# Refining a minibinder against a Micrococcales protein

The target is the large polyvalent protein associated domain-containing protein from Micrococcales, and the sequence here may be one domain of it.

Target: MEPFEFTVDGEIFRVSERIQHDGRMSYDFAWLNGPADGSYGYTLGCSPLGARMTREELVESGRGFASSFYEPGGIGEEDFPEHVAKRAR

Starting binder: SKIEQKFQYSPDLDILLEFDEDGTLESVTAKTPSGIHRKRVEFDPERNRWVIYKGPDSDEVVGRVTPRSNGTHLLRLRDPDTGEYVNIVFRLQ

All structures and binding changes here come from a model's prediction of each variant's interface, and none is measured.

## Step 1: Arg64 to Val

What happens when the binder's Arg64, on strand 7, becomes Val? The edit is predicted to be advantageous and enters the working design. Arg64 forms salt bridges with the target's Glu78 and Asp79, whereas Val64 has no lasting contact with the target. The contacts do not explain the gain, though valine's preference for strands may help.

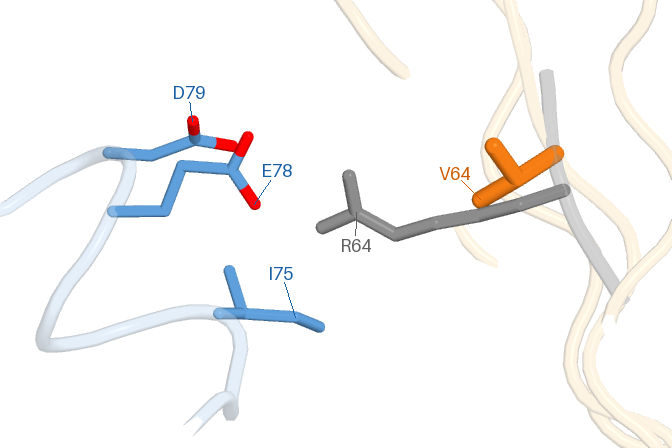
Arg64 to Val is shown with target Ile75, Glu78 and Asp79, with the old side chain gray, the new one orange and target residues blue. The close-ups each come from a single predicted structure, whose polar contacts are dashed; the description keeps to bonds found in a majority of the models.

## Step 2: Arg49 to His and Asn87 to His

How does the binder fare with His replacing both Arg49 on strand 6 and Asn87 on strand 9? The pair is predicted to be severely damaging and is dropped. Arg49 only grazes the target's Glu78, but Asn87 hydrogen-bonds to target Tyr40 and the backbone of Gly41 and Thr43, and rests against Tyr40 and Tyr42. The variant cannot be placed reliably on the target. Disturbing Asn87's network is a plausible cause, but the edits are not separated.

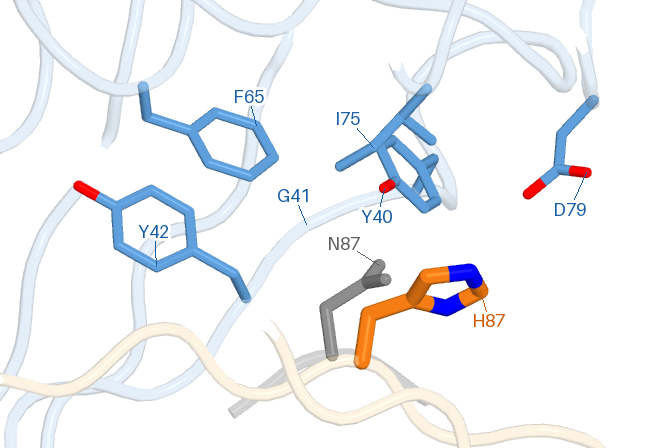
Asn87 to His is shown with target Tyr40, Gly41, Tyr42, Phe65, Ile75 and Asp79.

## Step 3: Gln8 to Phe

What does changing the binder's Gln8 to Phe do on strand 1? It is predicted to be highly damaging, so Gln8 stays. Gln8 makes backbone hydrogen bonds with the target's Arg18 and Gln20, and both lies against His21 and bonds to its backbone. With Phe, no dependable arrangement emerges. A rigid, nonpolar ring may fit poorly in these polar surroundings.

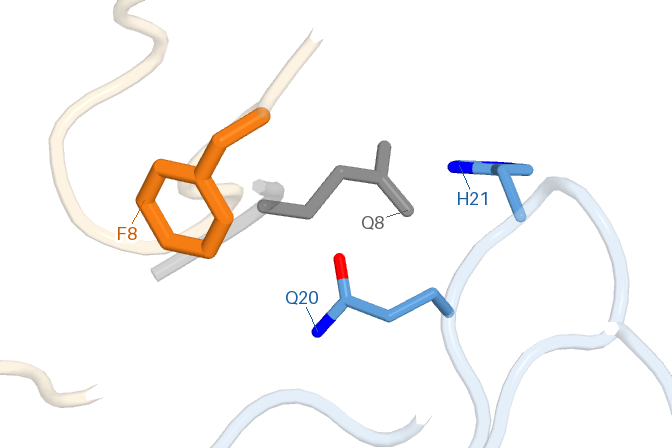
Gln8 to Phe, laid onto the earlier design's pose, appears with target Gln20 and His21.

## Step 4: Val89 to Ala

What if the binder's Val89, on strand 9, shrinks to Ala? The change is predicted to be damaging and is left behind. Both residues touch the target's Tyr42 and Leu44 and pair, backbone to backbone, with Thr43 and Gly45. Since the pairing survives, alanine probably just fills less of this hydrophobic patch.

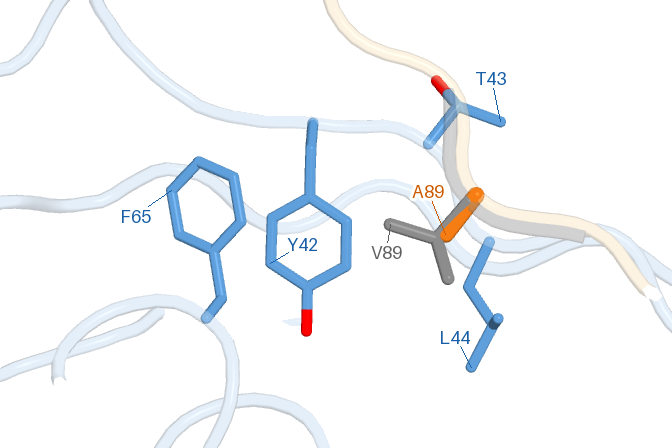
Val89 to Ala is shown with target Tyr42, Thr43, Leu44 and Phe65.

## Step 5: Lys6 to Tyr

How does Tyr compare with Lys6 on the binder's first strand? It is predicted to be tolerated, with essentially no change, and the working design keeps Lys6. Lysine brushes the target's Gln20 and Arg24, while Tyr6 makes a backbone hydrogen bond to Arg24. That bond needs no aromatic ring and brings no evident benefit here.

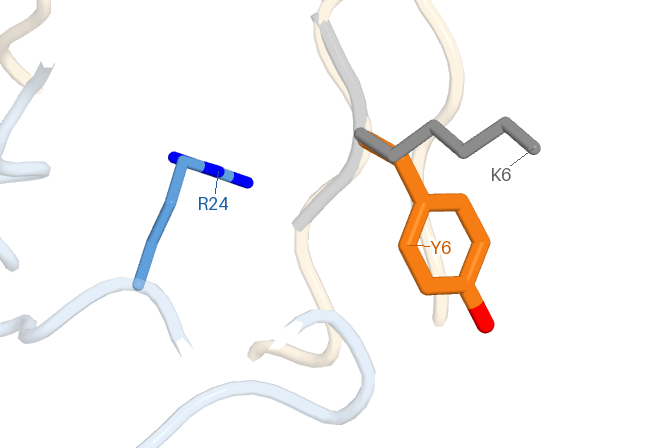
Lys6 to Tyr appears with target Arg24.

## Step 6: Arg76 to Ile

What follows from changing Arg76 to Ile on the binder's strand 8? Severe damage is predicted, and the edit is discarded. Arg76 lies against the target's Ile75 and forms a salt bridge with Asp79, while the variant has no trustworthy placement. Isoleucine offers hydrocarbon surface but lacks the reach and charge that this acidic site seems to need.

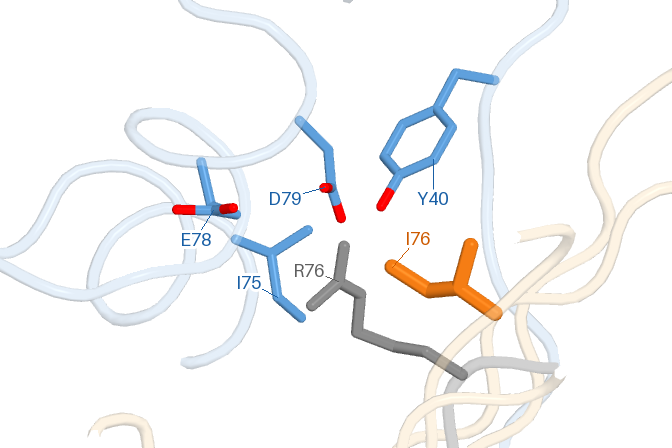
Arg76 to Ile is shown with target Tyr40, Ile75, Glu78 and Asp79.

## Step 7: Asn87 to Phe

What does Phe do in place of the binder's Asn87? It is predicted to be damaging, so Asn87 remains. Phe87 keeps the backbone pairing with target Thr43 and the packing against Tyr40 and Tyr42, and also reaches Ile75, but the hydrogen bonds to Tyr40 and Gly41 disappear. Elsewhere, binder Arg49 gains a salt bridge to target Glu78, and binder Leu74 replaces Arg76 against Ile75. The new contacts apparently cannot make up for the amide's bonds.

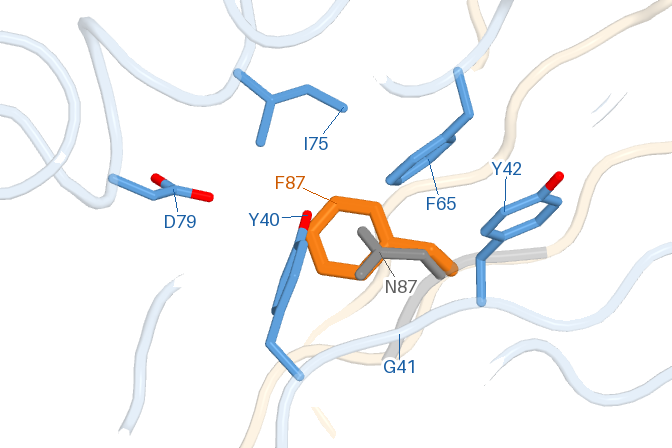
Asn87 to Phe appears with target Tyr40, Gly41, Tyr42, Phe65, Ile75 and Asp79.

## Step 8: Ile88 to His and Val89 to Thr

What happens when neighbors on the binder's strand 9 change together, Ile88 to His and Val89 to Thr? The combination is predicted to be strongly damaging and is not kept. Ile88 only skims the target's Thr43, while Val89 sits against Tyr42 and Leu44. The variant's position is uncertain. Added polarity may unsettle this pairing strand, though this step alone cannot divide the blame.

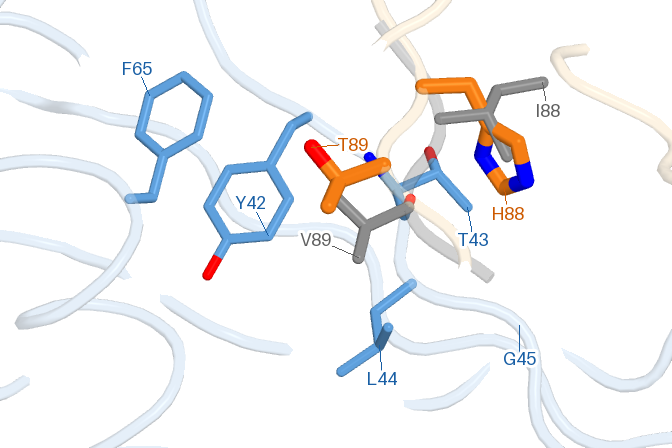
Val89 to Thr and Ile88 to His are shown with target Tyr42, Thr43, Leu44, Gly45 and Phe65.

## Step 9: Arg76 to Trp

How does a large aromatic residue, Trp, serve in place of the binder's Arg76? The swap is predicted to be damaging, and Arg76 stays. Trp76 still meets the target's Ile75 but loses the salt bridge to Asp79. Binder Phe7 and Leu74 gain packing against target Gly45 and Phe65, respectively. Both Ile and Trp remove the positive charge, which suggests that it matters here.

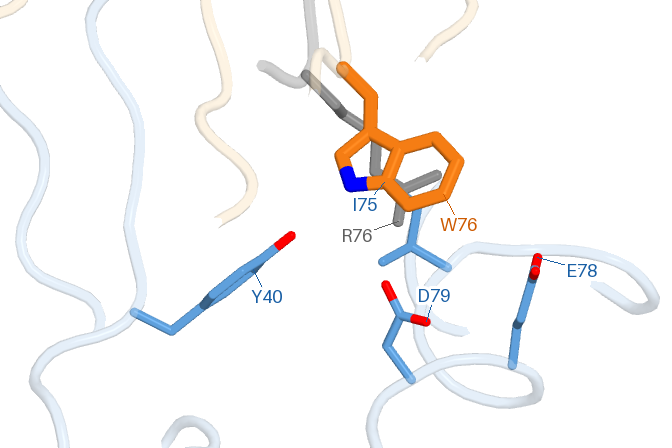
Arg76 to Trp appears with target Tyr40, Ile75, Glu78 and Asp79.

## Step 10: Phe7 to Ser and Arg91 to Ser

What if Ser replaces both the binder's Phe7, on strand 1, and Arg91, in a loop? This is predicted to be very damaging, and neither edit carries forward. Phe7 lightly touches the target's Gln20 and Gly45, as Arg91 does Ser47, yet the variant cannot be positioned with confidence. Such faint contacts do not explain the loss or show which edit causes it.

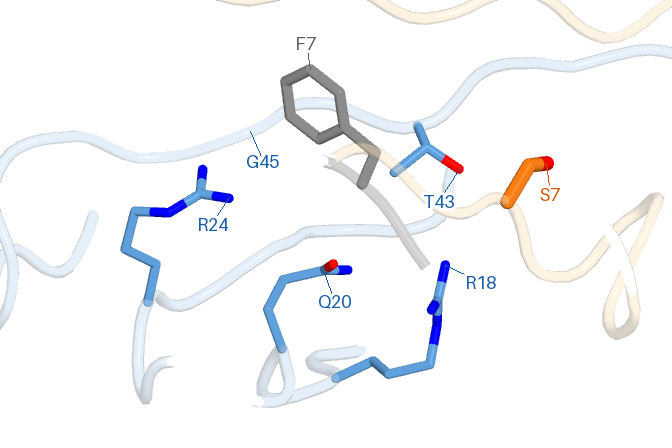
Phe7 to Ser, laid onto the earlier design's pose, appears with target Arg18, Gln20, Arg24, Thr43 and Gly45.

## Step 11: Val89 to Thr

What does the binder's Val89 to Thr edit do alone? It is predicted to be damaging and is set aside. Valine's fit against target Tyr42 and Leu44 gives way to an uncertain complex. Threonine has a similar shape, but its hydroxyl probably suits the nonpolar patch poorly. The loss is smaller than in step 8, suggesting that His88 adds harm there.

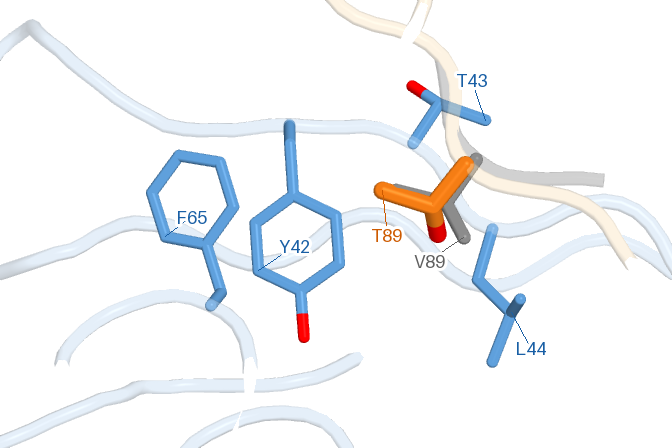
Val89 to Thr is shown with target Tyr42, Thr43, Leu44 and Phe65.

## Step 12: Ile88 to Asn

How does the binder respond when Ile88 becomes Asn? The prediction is that this is damaging, so Ile88 is retained. Isoleucine hardly meets the target's Thr43, yet the variant has no reliable placement. Direct contact explains little, but a branched hydrophobic residue may help hold strand 9 in shape.

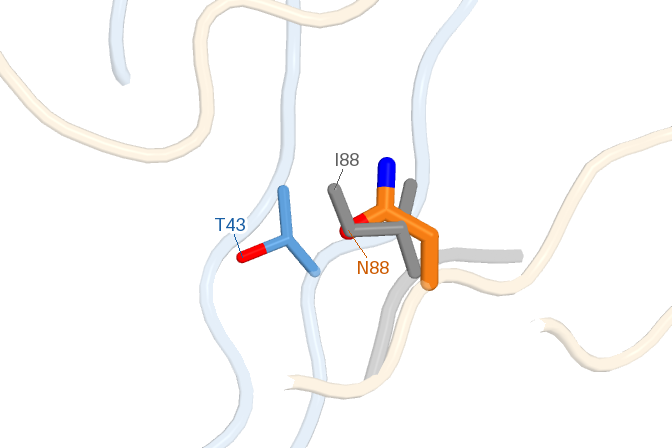
Ile88 to Asn appears with target Thr43.

## Step 13: Phe7 to Leu

What comes of exchanging the binder's Phe7 for Leu, another hydrophobic residue? The edit is predicted to be severely damaging and is dropped. Phe7 makes only glancing contact with target Gln20 and Gly45, but with Leu the binding arrangement becomes doubtful. The ring may support strand 1 in a way these contacts do not reveal.

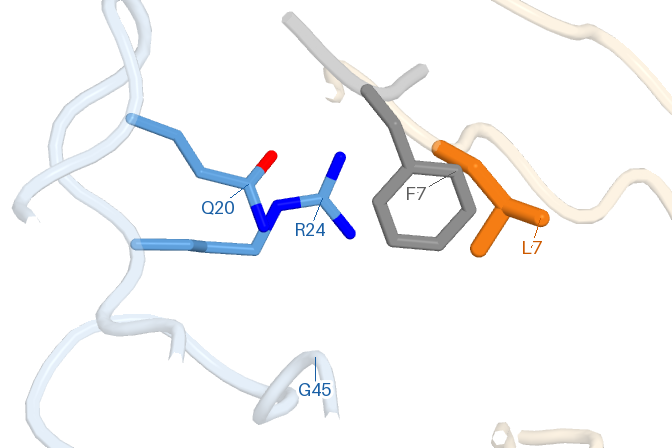
Phe7 to Leu is shown with target Gln20, Arg24 and Gly45.

## Step 14: Val89 to Tyr

What if the binder's Val89 grows to Tyr? This is predicted to be highly damaging, and Val89 stays. Valine nestles against target Tyr42 and Leu44, whereas the variant yields no convincing complex, perhaps because the ring crowds the paired strands. Together with Ala and Thr, this points to a site selective for both size and nonpolar character.

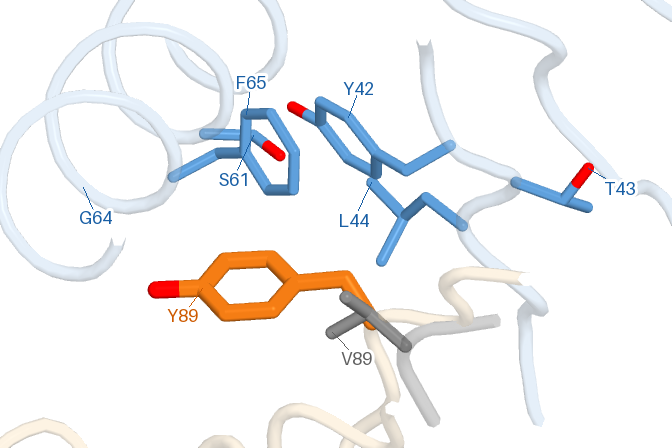
Val89 to Tyr appears with target Tyr42, Thr43, Leu44, Ser61, Gly64 and Phe65.

## Step 15: Lys6 to Pro

How does Pro fare in place of the binder's Lys6? It is predicted to be advantageous and joins the working design. Lysine's faint contacts with target Gln20 and Arg24 give way to a backbone hydrogen bond to Arg24. Binder Phe7 also settles against target Gly45, and binder Arg49 gains a salt bridge to Glu78. Tyr6 makes the same backbone bond without benefit, so proline's restricted backbone may be what helps.

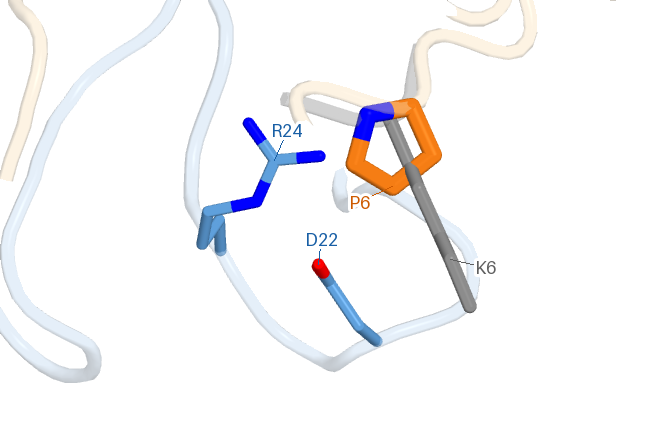
Lys6 to Pro is shown with target Asp22 and Arg24.

## Step 16: Gln8 to Asn and Lys54 to Arg

What happens when the binder's Gln8 shortens to Asn while Lys54, in a loop, becomes Arg? Together they are predicted to be advantageous, and both carry forward. Asn8 keeps glutamine's backbone hydrogen bonds to target Arg18 and Gln20, and adds a further bond to Arg18 and packing against His21. Neither residue at binder position 54 steadily touches the target. Asn8 looks the likelier contributor, but its effect is not isolated.

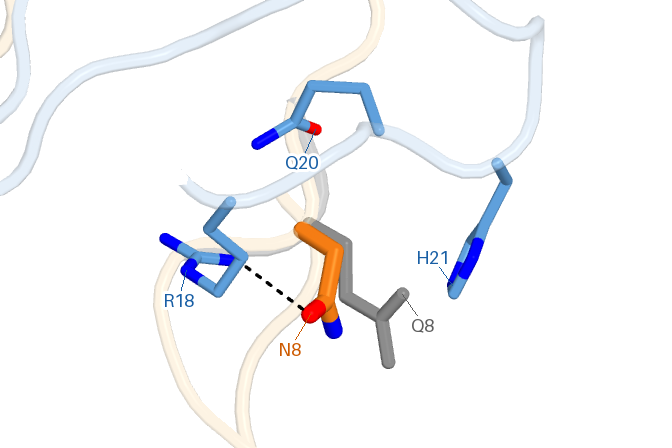
Gln8 to Asn appears with target Arg18, Gln20 and His21.

## Step 17: Tyr85 to Phe

What does removing a hydroxyl do, when Tyr85 becomes Phe on the binder's strand 9? The edit is predicted to be strongly advantageous, and the working design takes it up. Tyr85 rests against the target's Tyr40 and Phe80, and Phe85 keeps both while also meeting Asp79. The plain ring may settle more snugly there, without the cost of partly burying a hydroxyl.

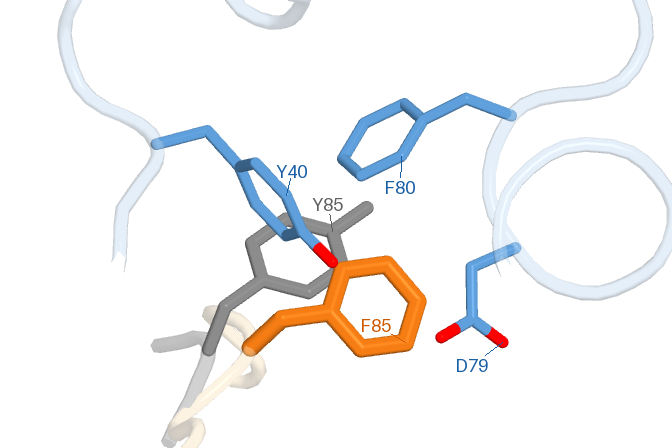
Tyr85 to Phe is shown with target Tyr40, Asp79 and Phe80.

## Step 18: Pro6 to Trp

How does Trp compare with the binder's Pro6? It is predicted to be very damaging, so Pro6 remains. The backbone hydrogen bond to target Arg24 persists, but binder Asn8 loses its packing against His21, and binder Arg47 and Arg49 lose their salt bridges to target Glu78. Trading proline's constraint for so large a ring may shift how the whole binder sits.

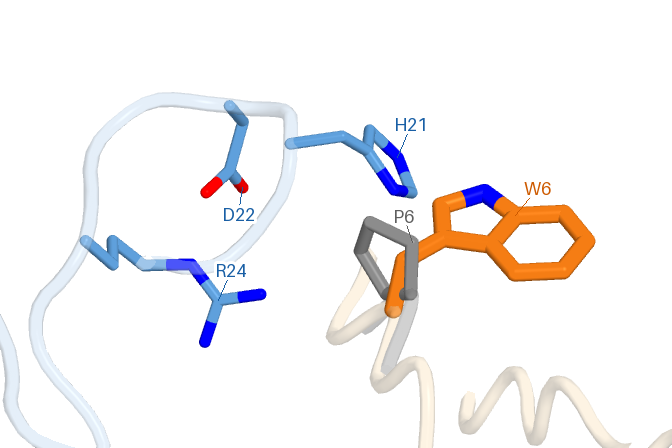
Pro6 to Trp appears with target His21, Asp22 and Arg24.

## Step 19: Pro6 to Lys and Phe85 to Tyr

What if the binder's Pro6 returns to Lys and Phe85 to Tyr? The pair is predicted to be strongly damaging and is not adopted. Position 6 still bonds to target Arg24, and position 85 still touches Tyr40, Asp79 and Phe80, although binder Arg47 loses its salt bridge to Glu78. The local contacts do not explain the drop, but it agrees with steps 15 and 17.

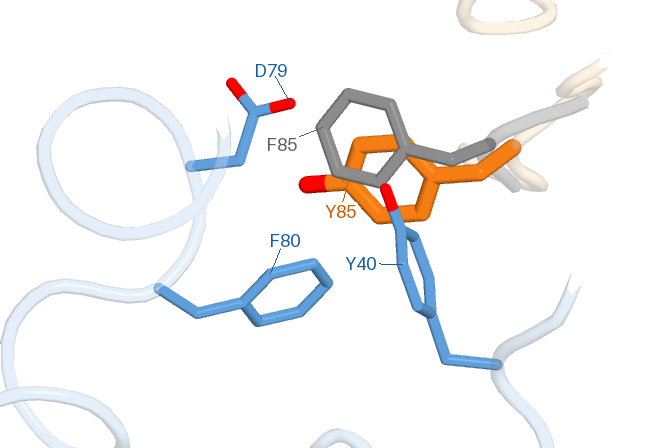
Phe85 to Tyr is shown with target Tyr40, Asp79 and Phe80.

## The final design and what the target wants

The best design overall comes from step 17 and carries Lys6 to Pro, Gln8 to Asn, Lys54 to Arg, Arg64 to Val and Tyr85 to Phe. It is predicted to bind far better than the starting binder, with a confidently modelled interface.

Final binder: SKIEQPFNYSPDLDILLEFDEDGTLESVTAKTPSGIHRKRVEFDPERNRWVIYRGPDSDEVVGVVTPRSNGTHLLRLRDPDTGEFVNIVFRLQ

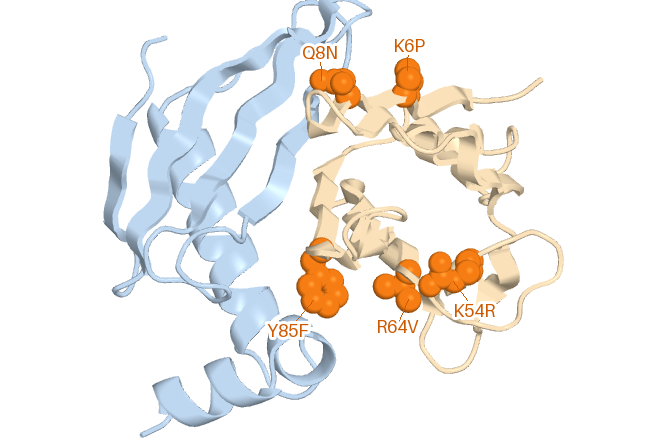
The final complex shows the target in pale blue and the binder in pale orange, with side chains that differ from the start as orange spheres.

The predictions favor a binder whose strand 9 pairs with the target's backbone at Thr43 and Gly45. Along it, they favor a plain aromatic ring at 85 against target Tyr40 and Phe80, a hydrogen-bonding Asn at 87, and a compact, nonpolar Val at 89 against Tyr42 and Leu44. On binder strand 1, they favor a rigid Pro6 and probably a short amide at 8, whose backbones, with that of Tyr9, engage target Arg18, Gln20 and Arg24. The target's acidic Glu78 and Asp79 are met by binder Arg76, supported by Arg47 and Arg49, although position 64 does better as Val without its salt bridges.

The predictions argue against Ile or Trp at binder position 76, Phe at 8 or 87, Trp at 6, and a smaller, polar or much larger residue at 89. They also favor keeping the binder's Phe7 and Ile88, which seem to matter more than their modest target contacts suggest.